Researcher: The target is the aminoglycoside-resistance protein from Salmonella enterica I.

Target sequence: MAQLLKALRYPLDLWQSTADVQGDEYHIVLTLARIWYTLSTGRFTSKDAAADWLLPQLPEEYAATLRAAQREYLGLEQQDWHILLPAVVRFVDFAKAHIPTQFT

Starting minibinder: MKKIEELMKRVEKRVEKREKEITKLEDQIAVILSILFQEVDSEDFEAYEKEVLKEVGENNNFDPDDIEKNKELVIKILRAVLEKVQ

Here is the predicted structure of the unmutated complex.
């Protein structure tokens, strides 16, 4: 599935800095969870379910960021993404380093 | 699912950010799938993949030297896929 692999990994090359994530913070975090899920499992799932799948596998620093994004998406809590932006950038860097480069 | 016009506003923004990537024919399908994956919260993404391949095959008027034409084509394909897949 060469085109799907390219499509899933393509945003990873684009999300490099604060400017790339600003304004889309929780969307990007949740999309990374979906990318990670699909490359790890060969299956598709929702943003919420991907977050649930990934949360127990993350160091707490990154789990906290993912949890904040999930809660925003579900309407359970409004986050201050301006304050959280450095944490989002660190999450993106962590995900880029750990998301599989091929389907596993 | 939100109204399609609200979704298309975000889609158009993403197409604008990827204007350099949509000038490469070999990357067009991947860019379209990437935008759909980011915007559609679906457990059945295979349905979107199938429709993208159909729409690209039917609308293959890509011109690598005409950025605005390519953006319009990608947006047209994305709208058609979003309207046809539930």
């Amino acid at each position: 599935m060469a085109q799907l692999l390219k499509a899933l990994r393509y945003p990873l090359d684009l999300w490099q800095s604060t400017a790339d994530v600003q304004g889309d913070e929780y969307h990007i975090v949740l999309t990374l969870a979906r990318i990670w899920y699909t490359l790890s499992t060969g299956r598709f799932t929702s943003k919420d379910a991907a977050a649930d799948w990934l949360l127990p596998q993350l160091p707490e620093e990154y789990a906290a960021t993912l949890r904040a994004a999930q809660r925003e998406y579900l309407g359970l809590e409004q986050q201050d993404w301006h304050i959280l932006l450095p944490a989002v950038v660190r999450f993106v860097d962590f995900a880029k380093a750990h998301i599989p480069t091929q389907f596993t | 699912m939100k109204k399609i016009e609200e979704l298309m506003k975000r889609v158009e923004k993403r197409v604008e950010k990827r204007e350099k990537e949509i000038t490469k024919l070999e990357d067009q399908i991947a860019v379209i799938l990437s935008i759909l994956f980011q915007e559609v919260d679906s457990e059945d993404f295979e349905a979107y993949e199938k429709e993208v391949l159909k729409e690209v095959g039917e609308n293959n008027n890509f011109d690598p030297d005409d950025i605005e034409k390519n953006k319009e084509l990608v947006i047209k394909i994305l709208r058609a896929v979003l309207e046809k897949v539930q």

Modeller: All structures and effects on binding here are computed predictions, not measurements.

Researcher: Does the binder's E26->T variant improve binding to the target?

Modeller: No, predicted binding is neither better nor worse. Either side chain in helix 2 only grazes target Q3 and K6. Elsewhere, binder Q38 gains a backbone hydrogen bond to target K47, while binder R14 loses its hydrogen bond to target H27. E26 stays.

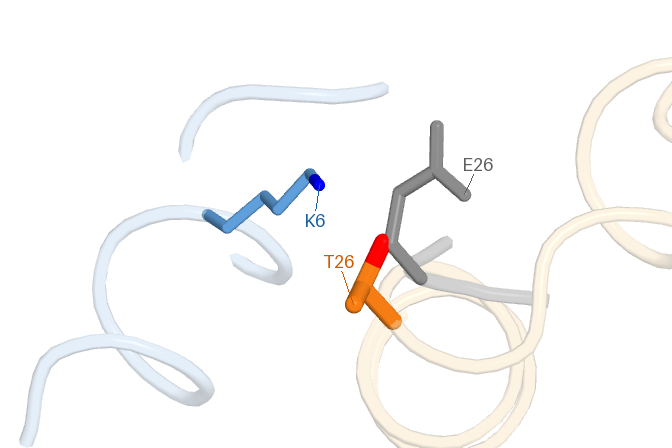
E26->T beside target K6, with the old side chain gray, the new one orange and target residues blue. Each close-up shows one of several predicted models, with close polar atoms joined by dashes; some don't hold up in repeat predictions, and the text doesn't count them.

Researcher: Would ordering R18->K give me a better binder?

Modeller: No, the prediction is an equivalent binder. Arginine in helix 1 rests against target Y10 and L14. Lysine keeps the positive charge and the Y10 contact but loses L14. R18 stays.

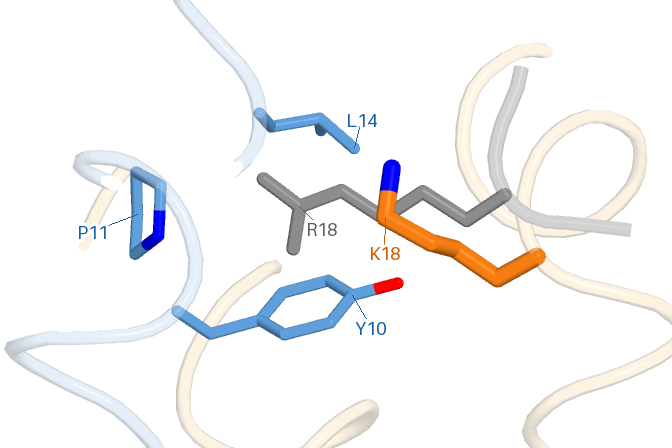
R18->K with target Y10, P11 and L14.

Researcher: Summarise what R18->L does to binding.

Modeller: Predicted binding is enhanced, making this the best design so far. Leucine loses target L14 and only brushes Y10, but binder S34 now meets target Y10, and binder Q38 meets target P11. Removing the long, charged side chain may let helix 2 settle against this largely nonpolar patch.

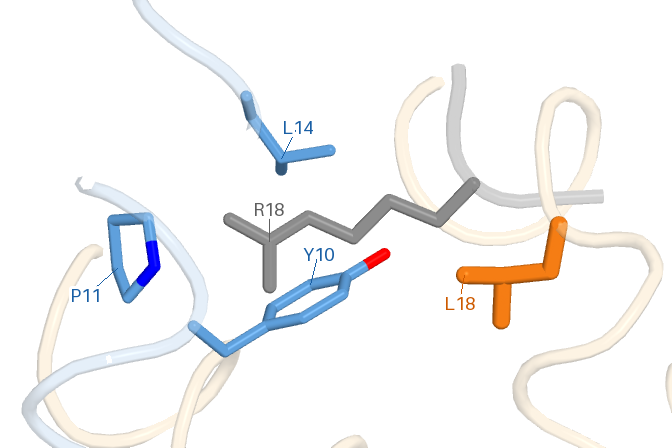
R18->L with target Y10, P11 and L14.

Researcher: Is adding E49->I an improvement?

Modeller: No, a large predicted regression. In the best design so far, this helix 3 glutamate touches target L4. With isoleucine, the binder cannot be placed reliably, so the contacts offer no explanation. E49 stays.

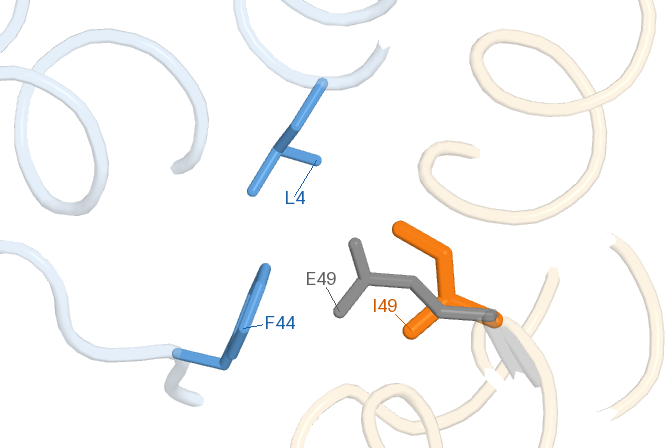
E49->I with target L4 and F44.

Researcher: Would D41->W give me a better binder than I have now?

Modeller: No, a far worse one is predicted. This loop aspartate lies against target S46 and K47, hydrogen bonding to the K47 backbone and to Y73. The variant's placement is uncertain, but bulky tryptophan probably cannot replace a compact hydrogen bond acceptor. D41 stays.

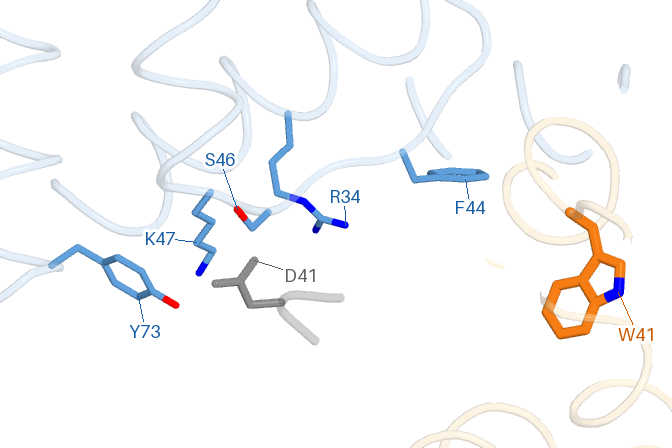
D41->W laid onto the earlier design's pose, with target R34, F44, S46, K47 and Y73.

Researcher: What is the binding consequence of E43->Q?

Modeller: Modelled binding is unaltered. The loop glutamate touches target T45 and S46, and glutamine retains T45. The negative charge appears dispensable, but the swap is not kept.

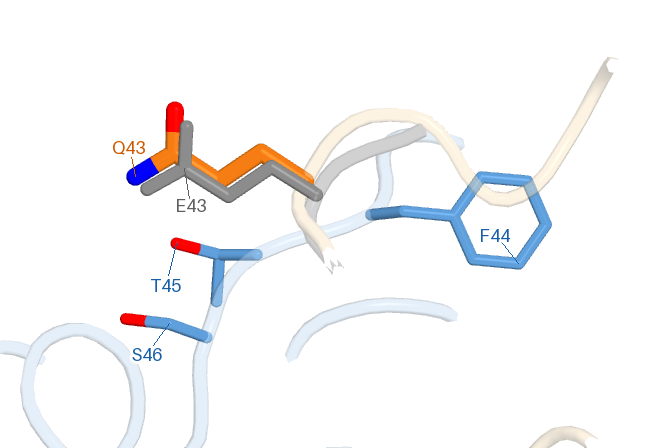
E43->Q with target F44, T45 and S46.

Researcher: Does E46->T represent an improvement?

Modeller: No, a large computed regression. The helix 3 glutamate leans on target F44, while the variant has no dependable bound arrangement. Short, branched threonine may lack the reach or suit the helix poorly. E46 stays.

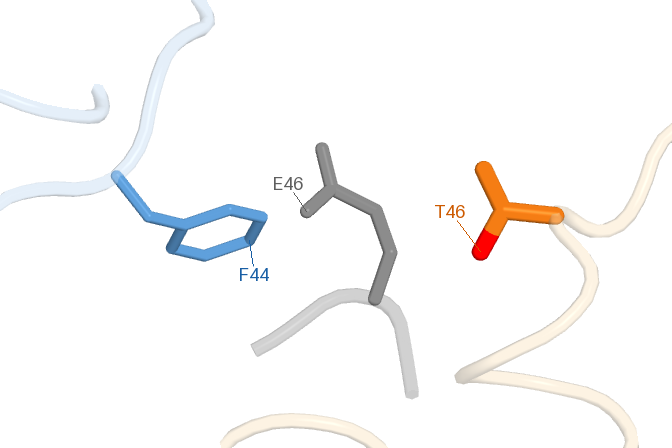
E46->T laid onto the earlier design's pose, with target F44.

Researcher: Would ordering E49->L get me a better binder?

Modeller: No, expect a far worse binder. Where glutamate touches target L4, leucine leaves the whole docking uncertain. Leucine suits helices, so its sharing isoleucine's result suggests that losing charge or polarity is the problem. E49 stays.

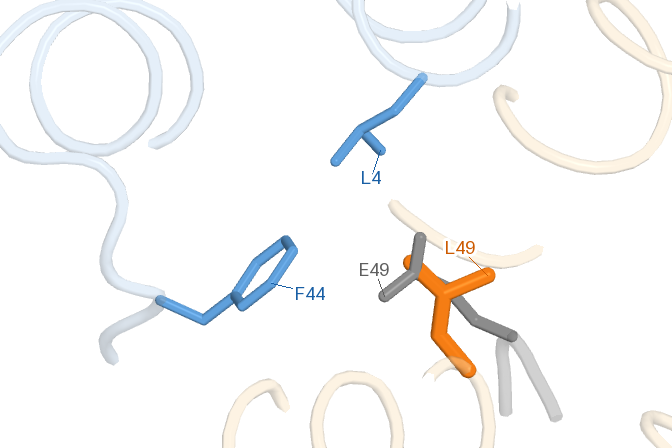
E49->L with target L4 and F44.

Researcher: Summarise the effect of L18->Y.

Modeller: Binding is enhanced in the prediction, and this becomes the best design so far. Leucine only skims target Y10, whereas tyrosine lies against both Y10 and L14. Its ring plausibly supplies reach without charge. Binder A30 also gains target Q3 and Y10, while binder V31 loses target Y10 and binder E49 loses target L4.

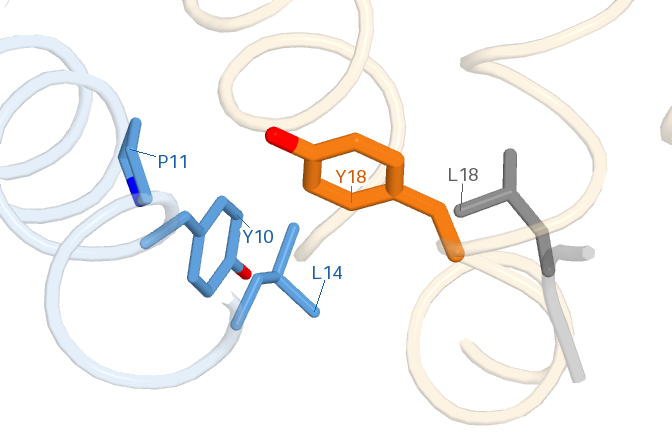
L18->Y with target Y10, P11 and L14.

Researcher: Does E21->D improve on that?

Modeller: No, a large predicted regression. Both helix 1 side chains touch target Y10, and aspartate even adds a hydrogen bond to it, but binder A30 loses its contact with that ring. The shorter side chain may disturb the surrounding fit. E21 stays.

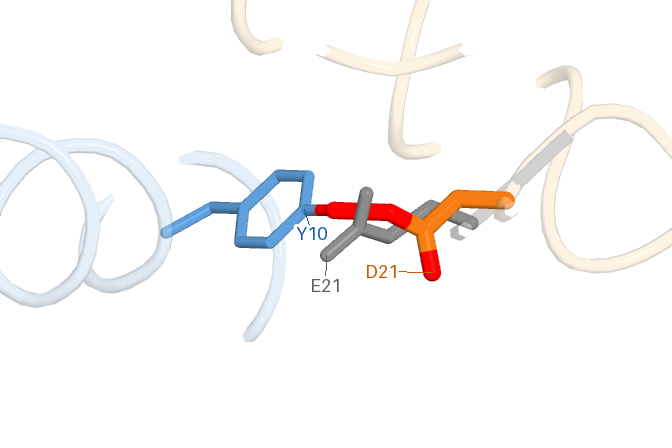
E21->D with target Y10.

Researcher: Would D41->M be a better binder to order?

Modeller: No, it is predicted to be far worse. Aspartate's hydrogen bonds to target K47 and Y73 give way to an unresolved binding mode. Flexible methionine fares like tryptophan, suggesting a need for short, polar chemistry. D41 stays.

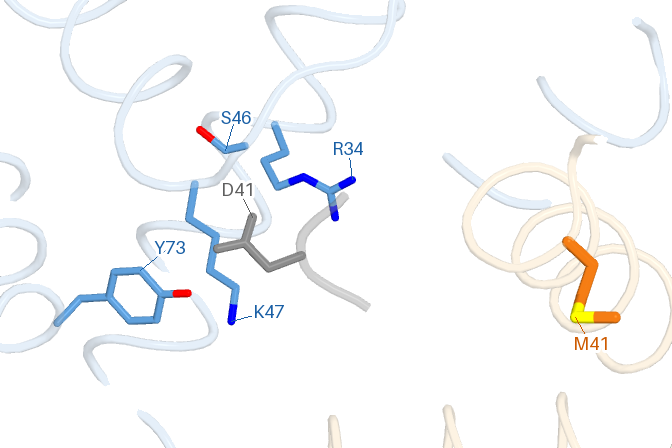
D41->M laid onto the earlier design's pose, with target R34, S46, K47 and Y73.

Researcher: Sum up R14->K for binding.

Modeller: Computed binding is enhanced, so this is now the best design so far. The helix 1 arginine makes a salt bridge with target D24 and a hydrogen bond to target H27. Lysine gives up both and scarcely reaches D24, while binder V31 regains target Y10. That recovered packing may help, though the local contacts don't explain the gain.

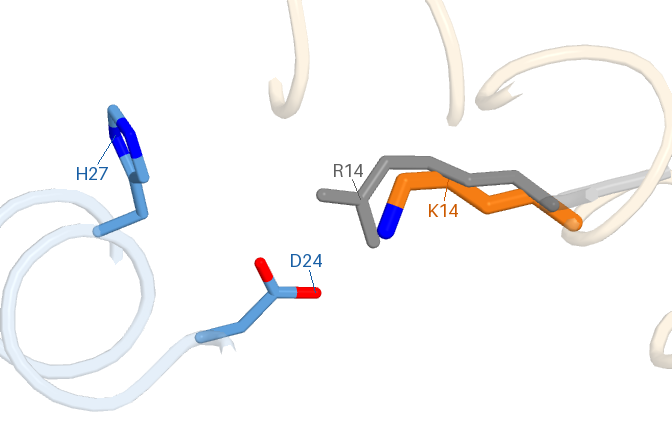
R14->K with target D24 and H27.

Researcher: Is the A30->V variant an improvement?

Modeller: No, a predicted regression. Alanine in helix 2 nestles against target Q3, K6 and Y10. Valine trades Y10 for target A7, and the salt bridge from binder D27 to target K6 disappears. The extra bulk probably shifts the helix. A30 stays.

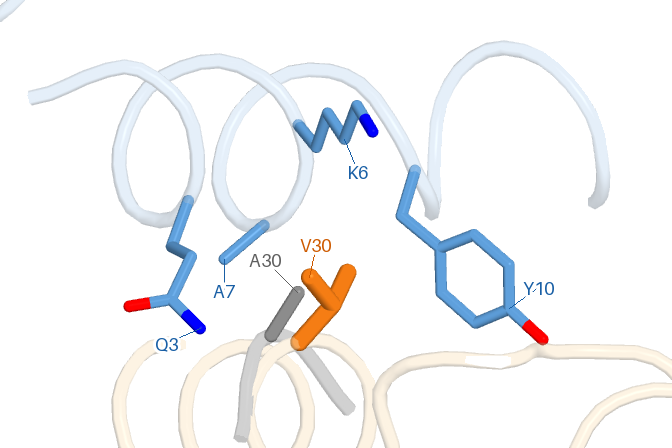
A30->V with target Q3, K6, A7 and Y10.

Researcher: Would ordering Q38->L give me a better binder?

Modeller: No, a worse one is expected. This helix 2 glutamine touches target P11, and leucine adds target W15. Binder E26 gains a backbone hydrogen bond to target Q3, and binder D41 a salt bridge with target R34. These added contacts don't account for the decline. Q38 stays.

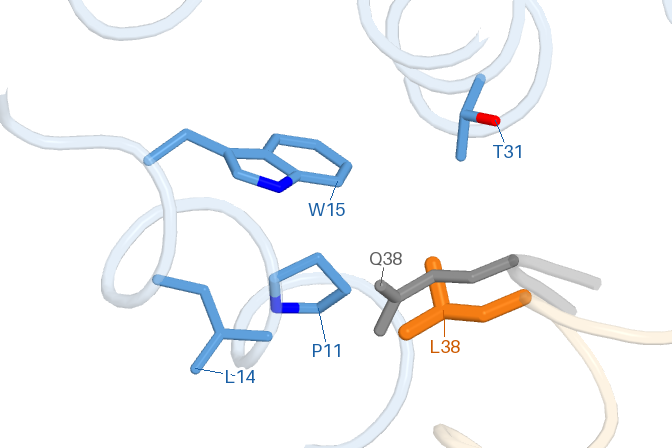
Q38->L with target P11, L14, W15 and T31.

Researcher: Summarise the binding consequence of E43->D.

Modeller: Predicted binding is unaltered. Aspartate maintains the loop's contact with target T45, as glutamine does, suggesting tolerance for modest changes in length or charge. E43 stays.

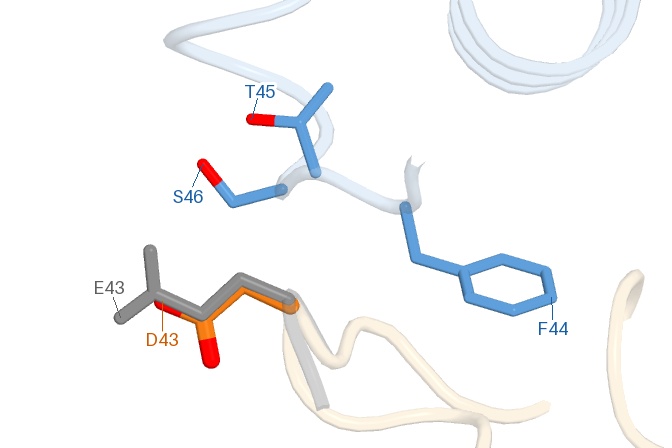
E43->D with target F44, T45 and S46.

Researcher: With K14 now in the binder, is E21->D an improvement?

Modeller: No, a predicted regression again, though less severe. Aspartate still touches target Y10 and adds the hydrogen bond. Binder E49 regains target L4, but binder A30 loses target Q3 and Y10. The recurring loss at A30 suggests that glutamate's length helps preserve the fit. E21 stays.

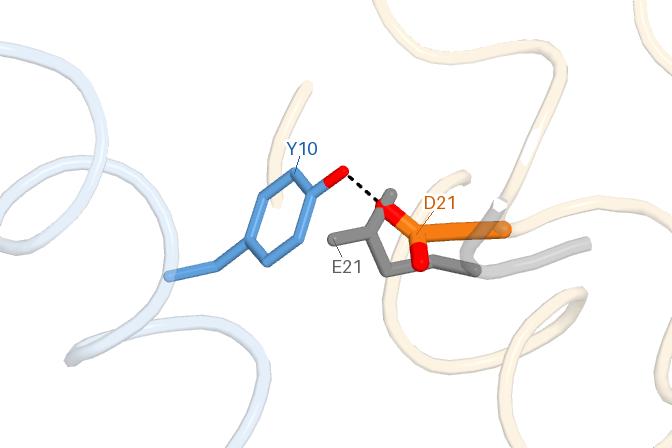
E21->D with target Y10.

Researcher: Which design is best overall?

Modeller: The one carrying R14->K and R18->Y, which is predicted to bind far better than the start, with a confidently modelled interface.

Final sequence: MKKIEELMKRVEKKVEKYEKEITKLEDQIAVILSILFQEVDSEDFEAYEKEVLKEVGENNNFDPDDIEKNKELVIKILRAVLEKVQ

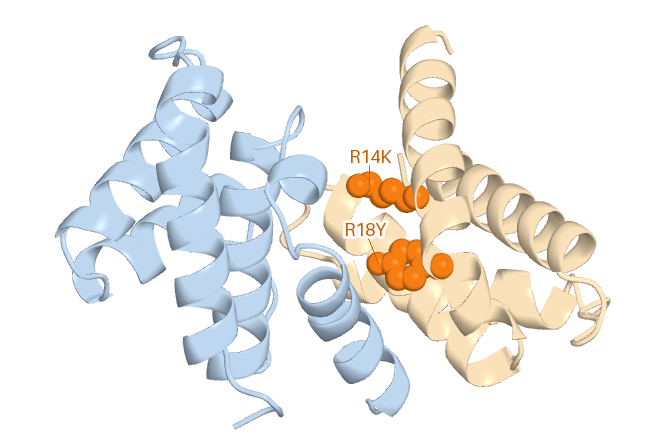
The final complex, with the target pale blue, the binder pale orange and the side chains changed by R14->K and R18->Y as orange spheres.

Researcher: What does this target want from a binder?

Modeller: The predictions favor close packing around target Y10, supplied by binder Y18, E21, A30, V31 and S34. They prefer an uncharged side chain at binder position 18, with tyrosine the best tried, along with glutamate over aspartate at 21, small alanine over valine at 30, and lysine over arginine at 14.

Binder F37 sits among target L8, T31, R34, I35 and F44, and binder D27 pairs with target K6, though no swap tests either. The binder's loop hydrogen bonds to target R34 through its backbone and to target K47 and Y73 through D41, while binder F45 and E46 cover target F44.

Binder position 43 accepts similar polar residues. The predictions favor keeping Q38, D41, E46 and E49, and avoiding leucine at 38, large hydrophobic residues at 41, threonine at 46, and leucine or isoleucine at 49.